# Mutations in a nanobody designed against ribosomal protein S16

The target was 30S ribosomal protein S16 from Fokinia.

Target sequence: MSLKIRLARTRGKPFRIVAADVRAPRDGKFKYNLGYYNPVLNCEPSDKFKIDLEKAEFLISQGAQVSKRVAKLMSLCTEKNIIKR

Starting nanobody (VHH), numbered sequentially along the chain: QVQLVESGGGLVQPGGSLRLSCAASGFTSSTYSSGWFRQDPGKEREFVAALSAIAGYPAYADSVKGRFTISRDNAKNTLYLQMNNPKPEDTAVYYCARTKVGYNFRDPRYYDYWGQGTQVTVSS

Predicted complex (target, then binder):
């Protein structure tokens, strides 16, 4: 099974961050729910999204792909935790 | 003033072993993905192994899986590559690298910090 970590649209709710089979339709079933992302125009990423970084890291270590949008969110999580600004 | 310094390279015979070290200094955090890459002259850098930033999950290129082991010692801020049963095709300059960006840690384009490299030569 080849997985991709991507955003999944939810009617009337923030996006889910999911791991799903790369062949699955974008609106189809997913294997793991890793978090959420609310794209509302507030600038603080820590208040707008949450992602299970450990689970995501594990899946990626096993060969999972990651979409550009989710990769960006993950890097913002690690940047916020690492660098005092 | 961040710096990555590789050591432990040299000449090794097939069936032997070699351990590469990468000492890191000047970094203010331990939440980087860390990796080893290698490069032949005139070629692009090739992924060898990586540890994920938070949980430290290892990933390996298929060509080295079962022979090489990546590890780190957080107290010494040092990354290691244990190279068991090396083959002539493992001959290359080996680089350590760190990234906080994008969990495509197999892709050298996502790495922000690089060492100067250490030569490993596996005799035929």
């Amino acid at each position: 099974m080849s997985l991709k970590i991507r955003l999944a649209r939810t009617r009337g709710k923030p996006f889910r961050i999911v791991a799903a089979d790369v062949r699955a339709p974008r609106d189809g079933k997913f294997k793991y729910n890793l978090g959420y992302y609310n794209p509302v125009l507030n600038c603080e990423p820590s208040d707008k999204f949450k992602i299970d970084l450990e689970k995501a890291e594990f899946l990626i270590s096993q060969g999972a792909q990651v979409s550009k949008r989710v990769a960006k969110l993950m890097s913002l999580c690690t940047e916020k935790n690492i660098i005092k600004r | 003033q961040v710096q990555l310094v590789e050591s432990g390279g040299g000449l090794v015979q097939p069936g032997g072993s070699l351990r590469l070290s990468c000492a890191a200094s000047g970094f203010t955090s331990s939440t980087y993905s860390s990796g080893w890459f290698r490069q032949d002259p005139g070629k692009e850098r090739e992924f060898v192994a990586a540890l994920s930033a938070i949980a430290g999950y290892p990933a390996y290129a298929d060509s080295v899986k079962g022979r090489f082991t990546i590890s780190r010692d957080n107290a010494k801020n040092t990354l290691y590559l244990q190279m068991n049963n090396p083959k002539p095709e493992d001959t290359a300059v080996y680089y350590c690298a760190r990234t906080k960006v994008g969990y495509n840690f197999r892709d050298p384009r996502y790495y922000d910090y690089w060492g100067q490299g250490t030569q490993v030569t596996v005799s035929s």

All structures and binding changes described here are a computational model's predictions, not experimental observations.

1. The first mutant combined Y32->K and A59->R; predicted target binding diminished. In the starting binder, Y32 in CDR1 had no stable contact, and A59 in CDR2 only grazed target S61. The mutant could not be placed reliably on the target, so there were no new contacts to inspect. A long arginine may have been hard to fit so near the target's helix, but its effect could not be separated from that of the lysine. The starting design remained the current lead.

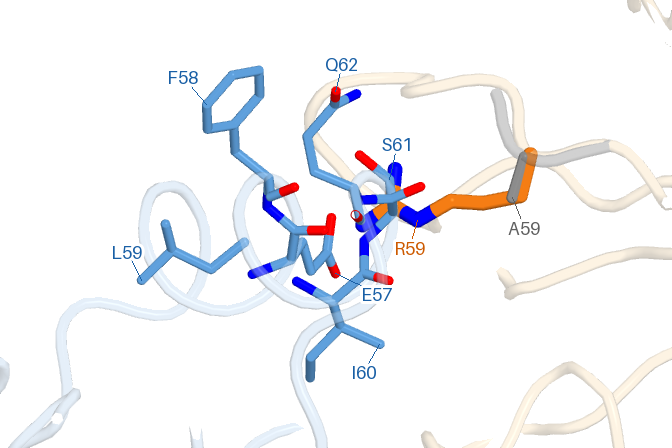
A59->R near target E57, I60 and S61, with the mutant laid onto the earlier pose; in the close-ups the old side chain is gray, the new one orange and target residues blue. In every panel, a dashed line is a polar contact in that particular model; only those that persist from model to model count as bonds in the text.

2. Grafting G102->L, Y103->R and N104->M onto the current lead loosened its predicted grip on the target. In this stretch of CDR3, G102 had brushed target A71, Y103 had brushed target I60, and N104 had no lasting partner. No dependable binding mode emerged for the mutant. Because glycine permits backbone angles that leucine disfavors, the loop may have lost a useful shape, although a new charge beside hydrophobic I60 could also have been responsible.

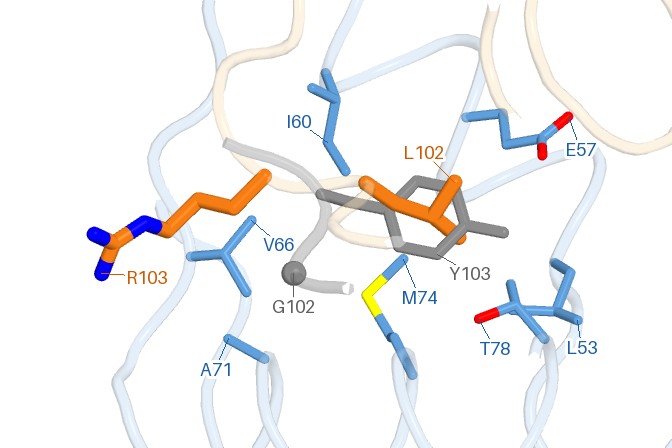
Y103->R and G102->L, with target I60, V66, A71 and M74.

3. What Y32->I, S52->D and Y103->H did to predicted binding was weaken it. The clearest contact at stake belonged to binder S52 in CDR2, which lay against target E57 and hydrogen-bonded to it; the two tyrosines had made little or no contact. The mutant's position on the target was uncertain. Aspartate would put a negative charge next to that glutamate, which made it a plausible culprit, though it was not tested alone.

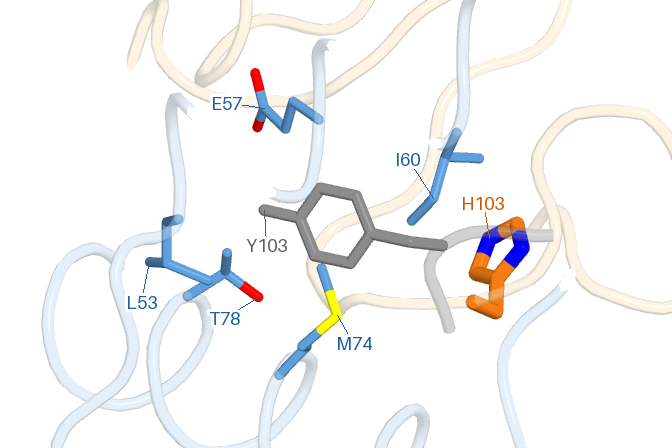
Y103->H near target I60, M74 and T78, with the mutant laid onto the earlier pose.

4. The binder with F105->V was expected to bind the target less avidly than the current lead. The ring of F105, in CDR3, had rested on target I60 and S61, and with valine the model no longer settled on a convincing complex. Valine is hydrophobic too, but it is short and branches close to the backbone. It probably could not cover the same patch of helix, suggesting that this position needed reach as well as nonpolar character.

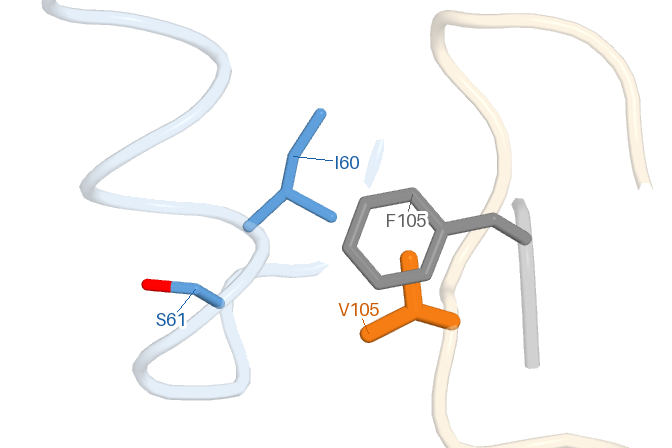
F105->V, with target I60 and S61.

5. On this prediction, S52->T made binding much stronger. Threonine kept both the hydrogen bond and the close contact that serine had made with target E57, while binder Y57 gained a hydrogen bond to target E54. Threonine retains the hydroxyl and adds a methyl group, which may have steadied that hydroxyl and helped seat CDR2 on the acidic helix. The gain was larger than the contacts alone would suggest. This mutant became the current lead.

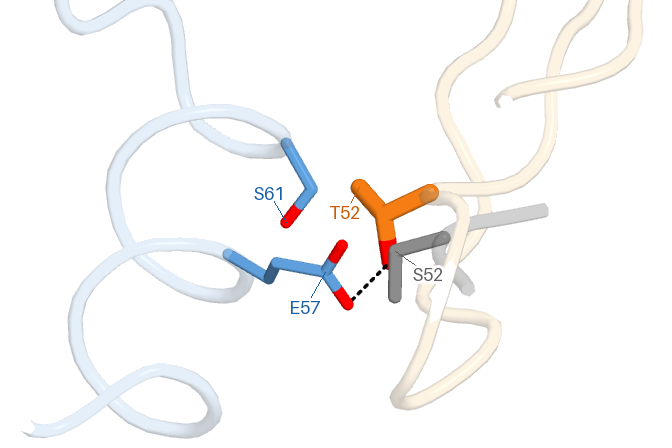
S52->T, with target E57 and S61.

6. The next mutant carried G56->L, V101->Q and Y103->L; predicted target binding diminished sharply. In the current lead, binder G56 skimmed target E57, V101 sat against target M74 and S75, and Y103 lay on target A71. The model found no trustworthy placement for the mutant. Added bulk in the CDR2 turn, a polar amide against methionine and the loss of an aromatic ring were all possible costs, and this mutant could not distinguish among them.

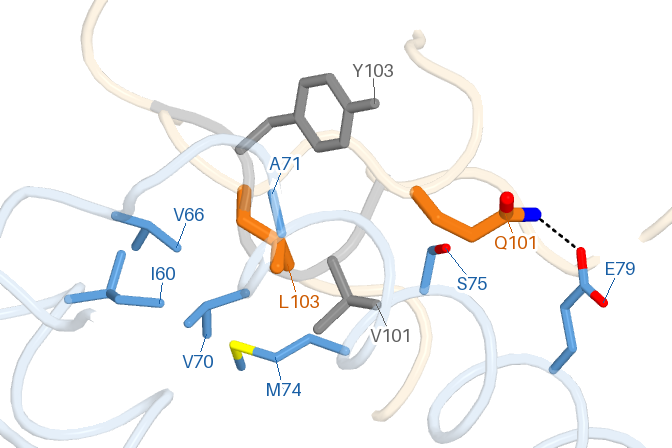
Y103->L and V101->Q, with target I60, A71, M74 and S75.

7. Grafting A55->F onto the current lead improved its predicted grip on the target. Binder A55, in CDR2, had been contributing a backbone hydrogen bond to target E57. Phenylalanine preserved that bond and laid its ring against target L53 and E54. The likely benefit was extra buried surface, since both a leucine and the aliphatic stem of a glutamate offer carbon for a ring to cover. F55 was carried forward alongside T52.

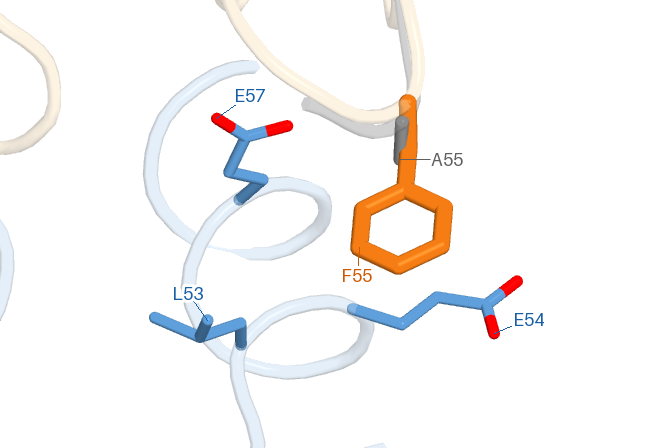
A55->F, with target L53, E54 and E57.

8. What P58->H did to predicted binding was weaken it greatly. Proline and histidine alike made only glancing contact with target S61, and the larger changes lay elsewhere. Binder A53 lost its backbone hydrogen bond to target E57, and binder I54 drew away from target L53 and E57, although F105 gained contact with target S61. Proline restricts the backbone, so its job was probably to hold CDR2 in shape for its neighbors. The current lead kept P58.

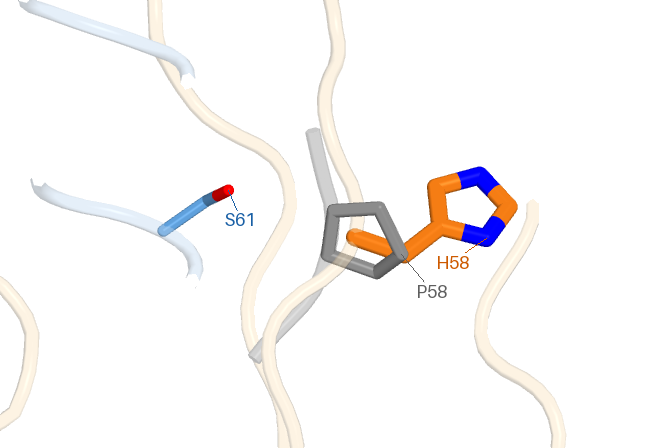
P58->H, with target S61.

9. The binder with T31->H, Y57->F and F105->Y was expected to bind less avidly than the current lead. Binder H31 touched target T78 as threonine had. Binder F57 still covered target E54, E57 and F58 but, lacking a hydroxyl, gave up the hydrogen bond to E54. Binder Y105 stayed on target I60, reached S61 and hydrogen-bonded to the backbone of both. Meanwhile the bond from binder A53 to target E57 disappeared, as did the contact of binder V101 with target T78. The new hydrogen bonds evidently did not make up for the losses, and none of these mutations was kept.

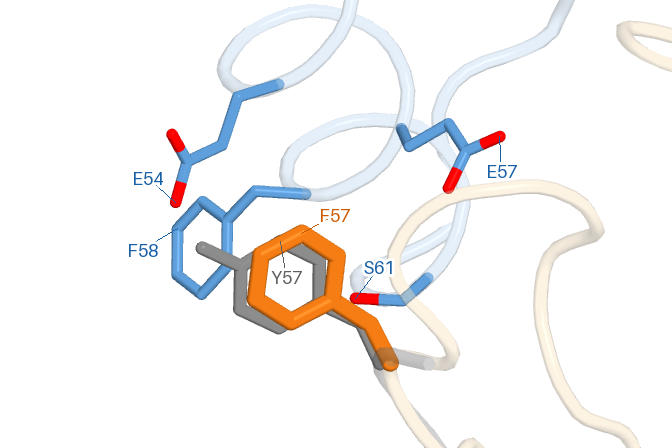
Y57->F, with target E54, E57, F58 and S61.

10. On this prediction, F105->Y alone made binding much weaker. The tyrosine ring lay on target I60 as phenylalanine had, but this time its hydroxyl found no partner on the target. Binder R106 lost its hydrogen bond to the backbone of target I60, and binder A53 lost its bond to target E57. The hydroxyl may have nudged CDR3 out of position. Since the preceding mutant contained the same tyrosine and suffered less, its other mutations may have softened the damage.

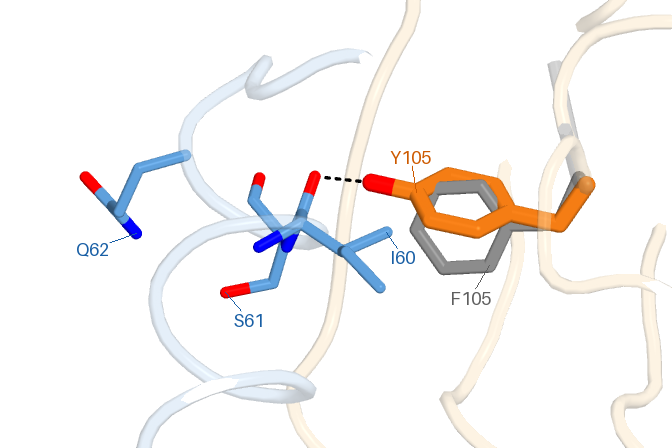
F105->Y, with target I60, S61 and Q62.

11. This mutant combined I54->Q, F55->H and Y57->D; predicted target binding diminished steeply. Between them, the original CDR2 residues had covered target L53, E54, E57, F58 and T78, and the mutant could not be docked with any assurance. The mutations replaced much of the loop's hydrophobic face with polar groups and brought an aspartate toward the target's glutamates. Lost packing and charge repulsion were both reasonable explanations.

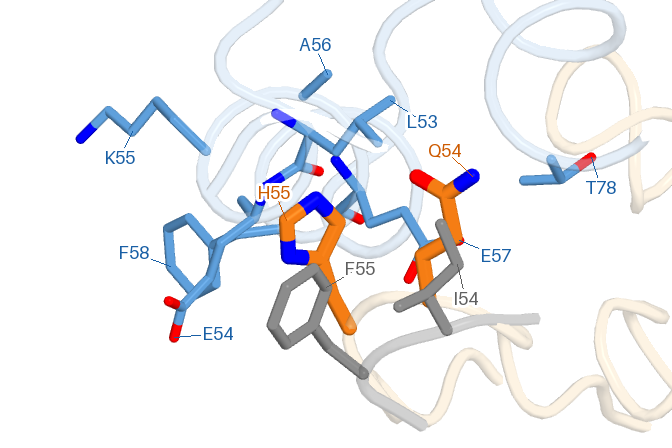
F55->H and I54->Q near target L53, E54, E57 and T78, with the mutant laid onto the earlier pose.

12. Grafting I54->R and F105->Y onto the current lead greatly loosened its predicted grip. Binder R54 kept the contact with target L53 and the backbone bond to target E57, gave up isoleucine's packing against E57 and T78, and hydrogen-bonded to target N81. Binder Y105 remained on target I60. CDR3 contacts shifted, with Y103 gaining target I60, M74 and T78 while V101 lost the latter two, and the A53 backbone bond was again missing. Because F105->Y had been very costly by itself, the result said little about the arginine.

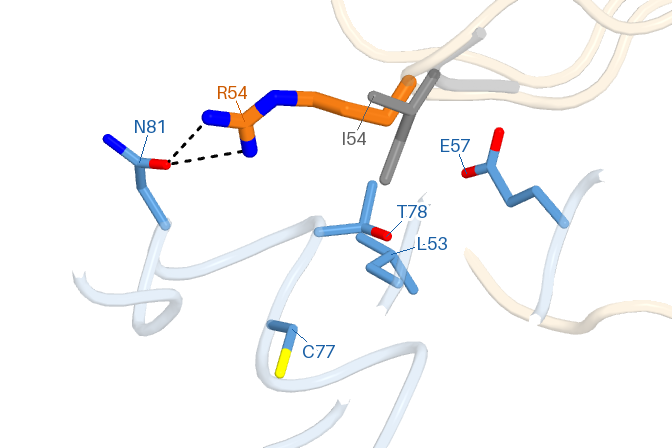
I54->R, with target L53, E57, T78 and N81.

13. What Y57->R and V101->D did to predicted binding was weaken it severely. Binder R57 replaced tyrosine's hydrogen bond to target E54 with a salt bridge and still lay against target E57 and F58. Binder D101, however, held none of valine's contacts with target M74, S75 and T78, and the A53 backbone bond was lost too. A carboxylate is costly to bury against methionine, so D101 was the likelier liability, though the arginine was not cleared. The salt bridge did not rescue the pair.

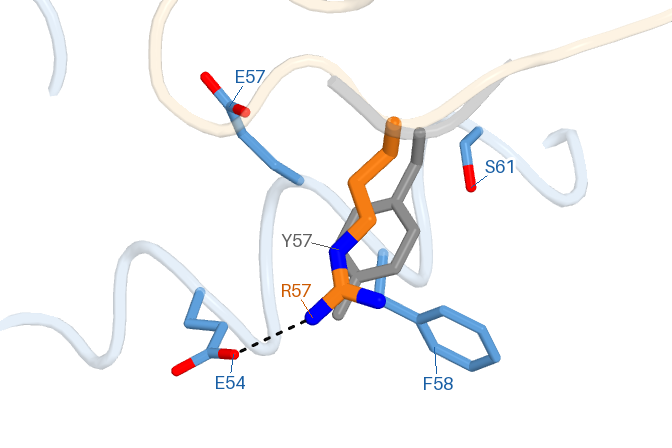
Y57->R, with target E54, E57, F58 and S61.

14. The binder with T31->H, I54->R and P108->A was expected to bind more avidly than the current lead. Binder R54 again kept target L53 and the backbone bond to target E57, but now formed a salt bridge with target E79. Binder H31 lost threonine's contact with target T78, and position 108 in CDR3 had no persistent contact before or after. The salt bridge was the most visible gain, although no mutation could be credited individually. The A53 backbone bond and the contact of V101 with target T78 both disappeared, so neither was indispensable. This mutant became the current lead.

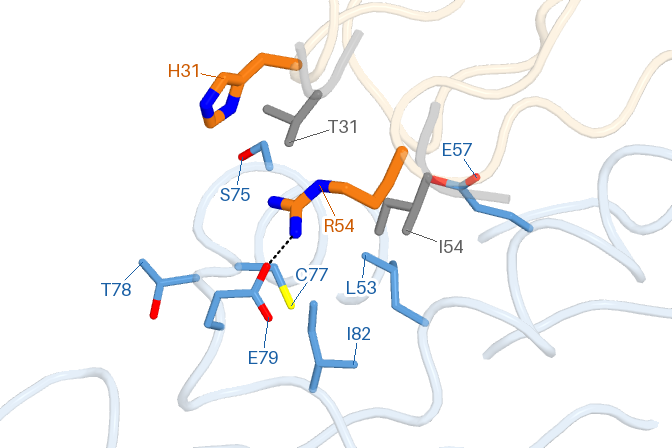
I54->R and T31->H, with target L53, E57, T78 and E79.

15. On this prediction, Y57->F with Y111->A made binding stronger. Binder F57 gave up the hydrogen bond to target E54 but still lay across target E54, E57 and F58, and binder T52 gained contact with target S61. Position 111 in CDR3 had no steady hold on the target as either residue, so any effect there was presumably indirect. The ring at binder position 57 appeared to matter more than its hydroxyl, though the gain could have come from either mutation. Both were carried forward.

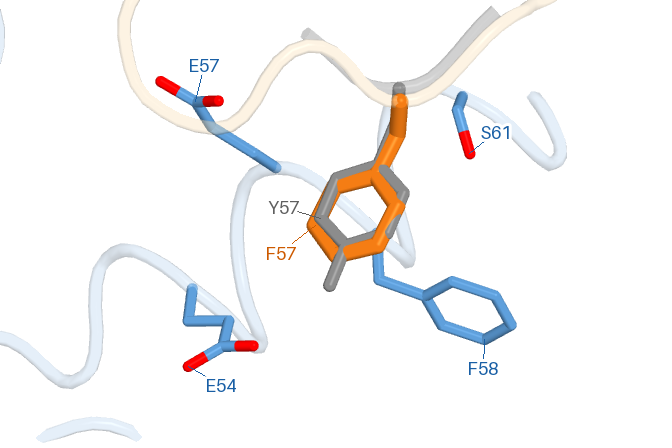
Y57->F, with target E54, E57, F58 and S61.

16. The next mutant made the reversions H31->T, R54->I and F57->Y; predicted target binding diminished. In the current lead, binder H31 had come to hydrogen-bond with the backbone of target S75 and C77, whereas threonine merely touched target T78. Binder I54 recovered packing against target E57 and T78 but forfeited the salt bridge to E79. The bonds from binder Y57 to target E54 and from binder A53 to target E57 returned. With A108 and A111 unchanged, the comparison supported H31, R54 and F57 as a group, and they stayed.

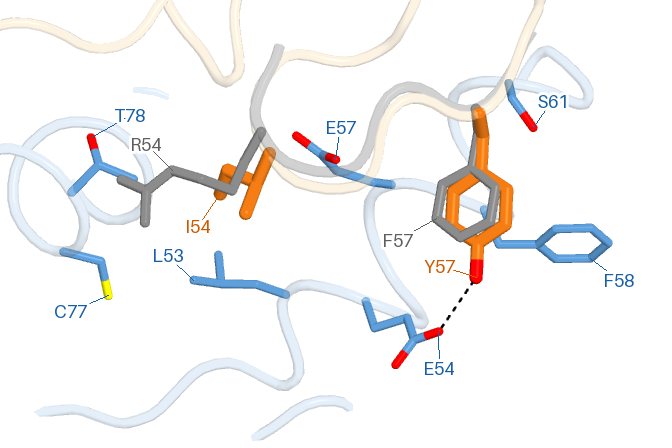
F57->Y and R54->I, with target L53, E54, E57, F58 and T78.

17. Grafting F55->L onto the current lead loosened its predicted grip on the target. Leucine touched the same target residues, L53, E54 and E57, and kept the backbone bond to E57, while binder H31 gained some packing against target S75. The contacts therefore did not explain the loss. A broad, flat ring may simply have covered this surface better, consistent with phenylalanine's earlier advantage over alanine. F55 was retained.

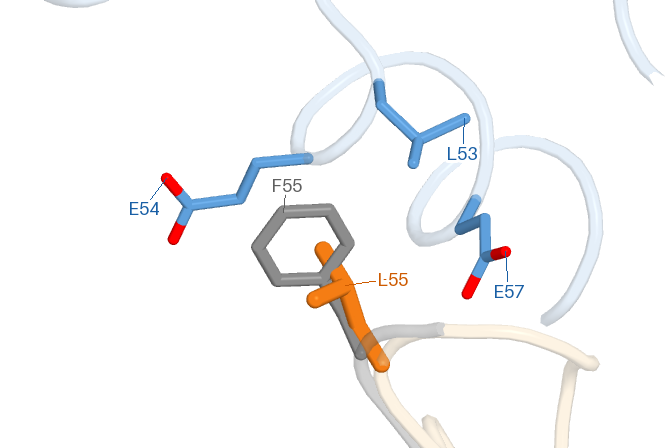
F55->L, with target L53, E54 and E57.

The best design overall was mutant 15, which carried T31->H, S52->T, I54->R, A55->F, Y57->F, P108->A and Y111->A. It was predicted to bind far better than the starting nanobody, and its interface was modelled with confidence.

Final sequence: QVQLVESGGGLVQPGGSLRLSCAASGFTSSHYSSGWFRQDPGKEREFVAALTARFGFPAYADSVKGRFTISRDNAKNTLYLQMNNPKPEDTAVYYCARTKVGYNFRDARYADYWGQGTQVTVSS

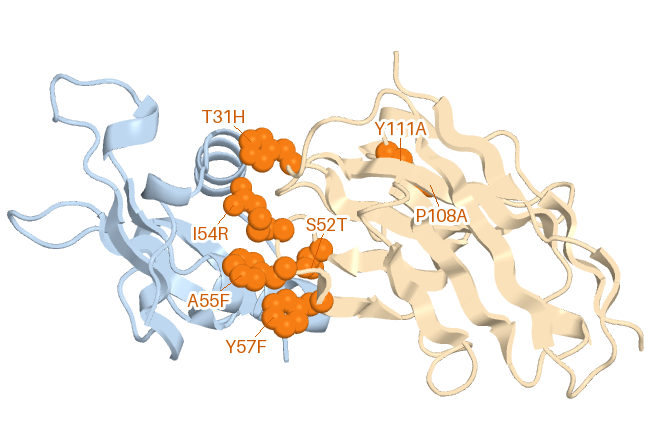
The final complex, with the target pale blue, the binder pale orange and side chains that differ from the start shown as orange spheres.

The predictions favored a binder whose CDR2 gripped the target helix running from L53 to S61. Target E57 was the hub, hydrogen-bonding with binder T52 and with the backbone at binder positions 54 and 55. Around it, the favored residues were a small, branched hydroxyl side chain at 52, aromatic rings at 55 and 57 to cover target L53, E54 and F58, and proline at 58, probably for loop shape. In CDR3, the favored arrangement put phenylalanine at 105 on target I60, nonpolar V101 on target M74 and S75, and R106 against the backbone of target I60 and S61. At the edge, binder R54 paired with target E79 and binder H31 bonded to the backbone of target S75 and C77, though these were supported only in combination.

The predictions argued against valine or tyrosine at binder position 105, leucine in place of the ring at 55, and histidine in place of P58. Less directly, they disfavored aspartate near the target's glutamates, polar or charged residues at binder position 101, and bulky replacements for G56 and G102. New hydrogen bonds and salt bridges did not guarantee better predicted binding, particularly when existing nonpolar contacts were lost along the way.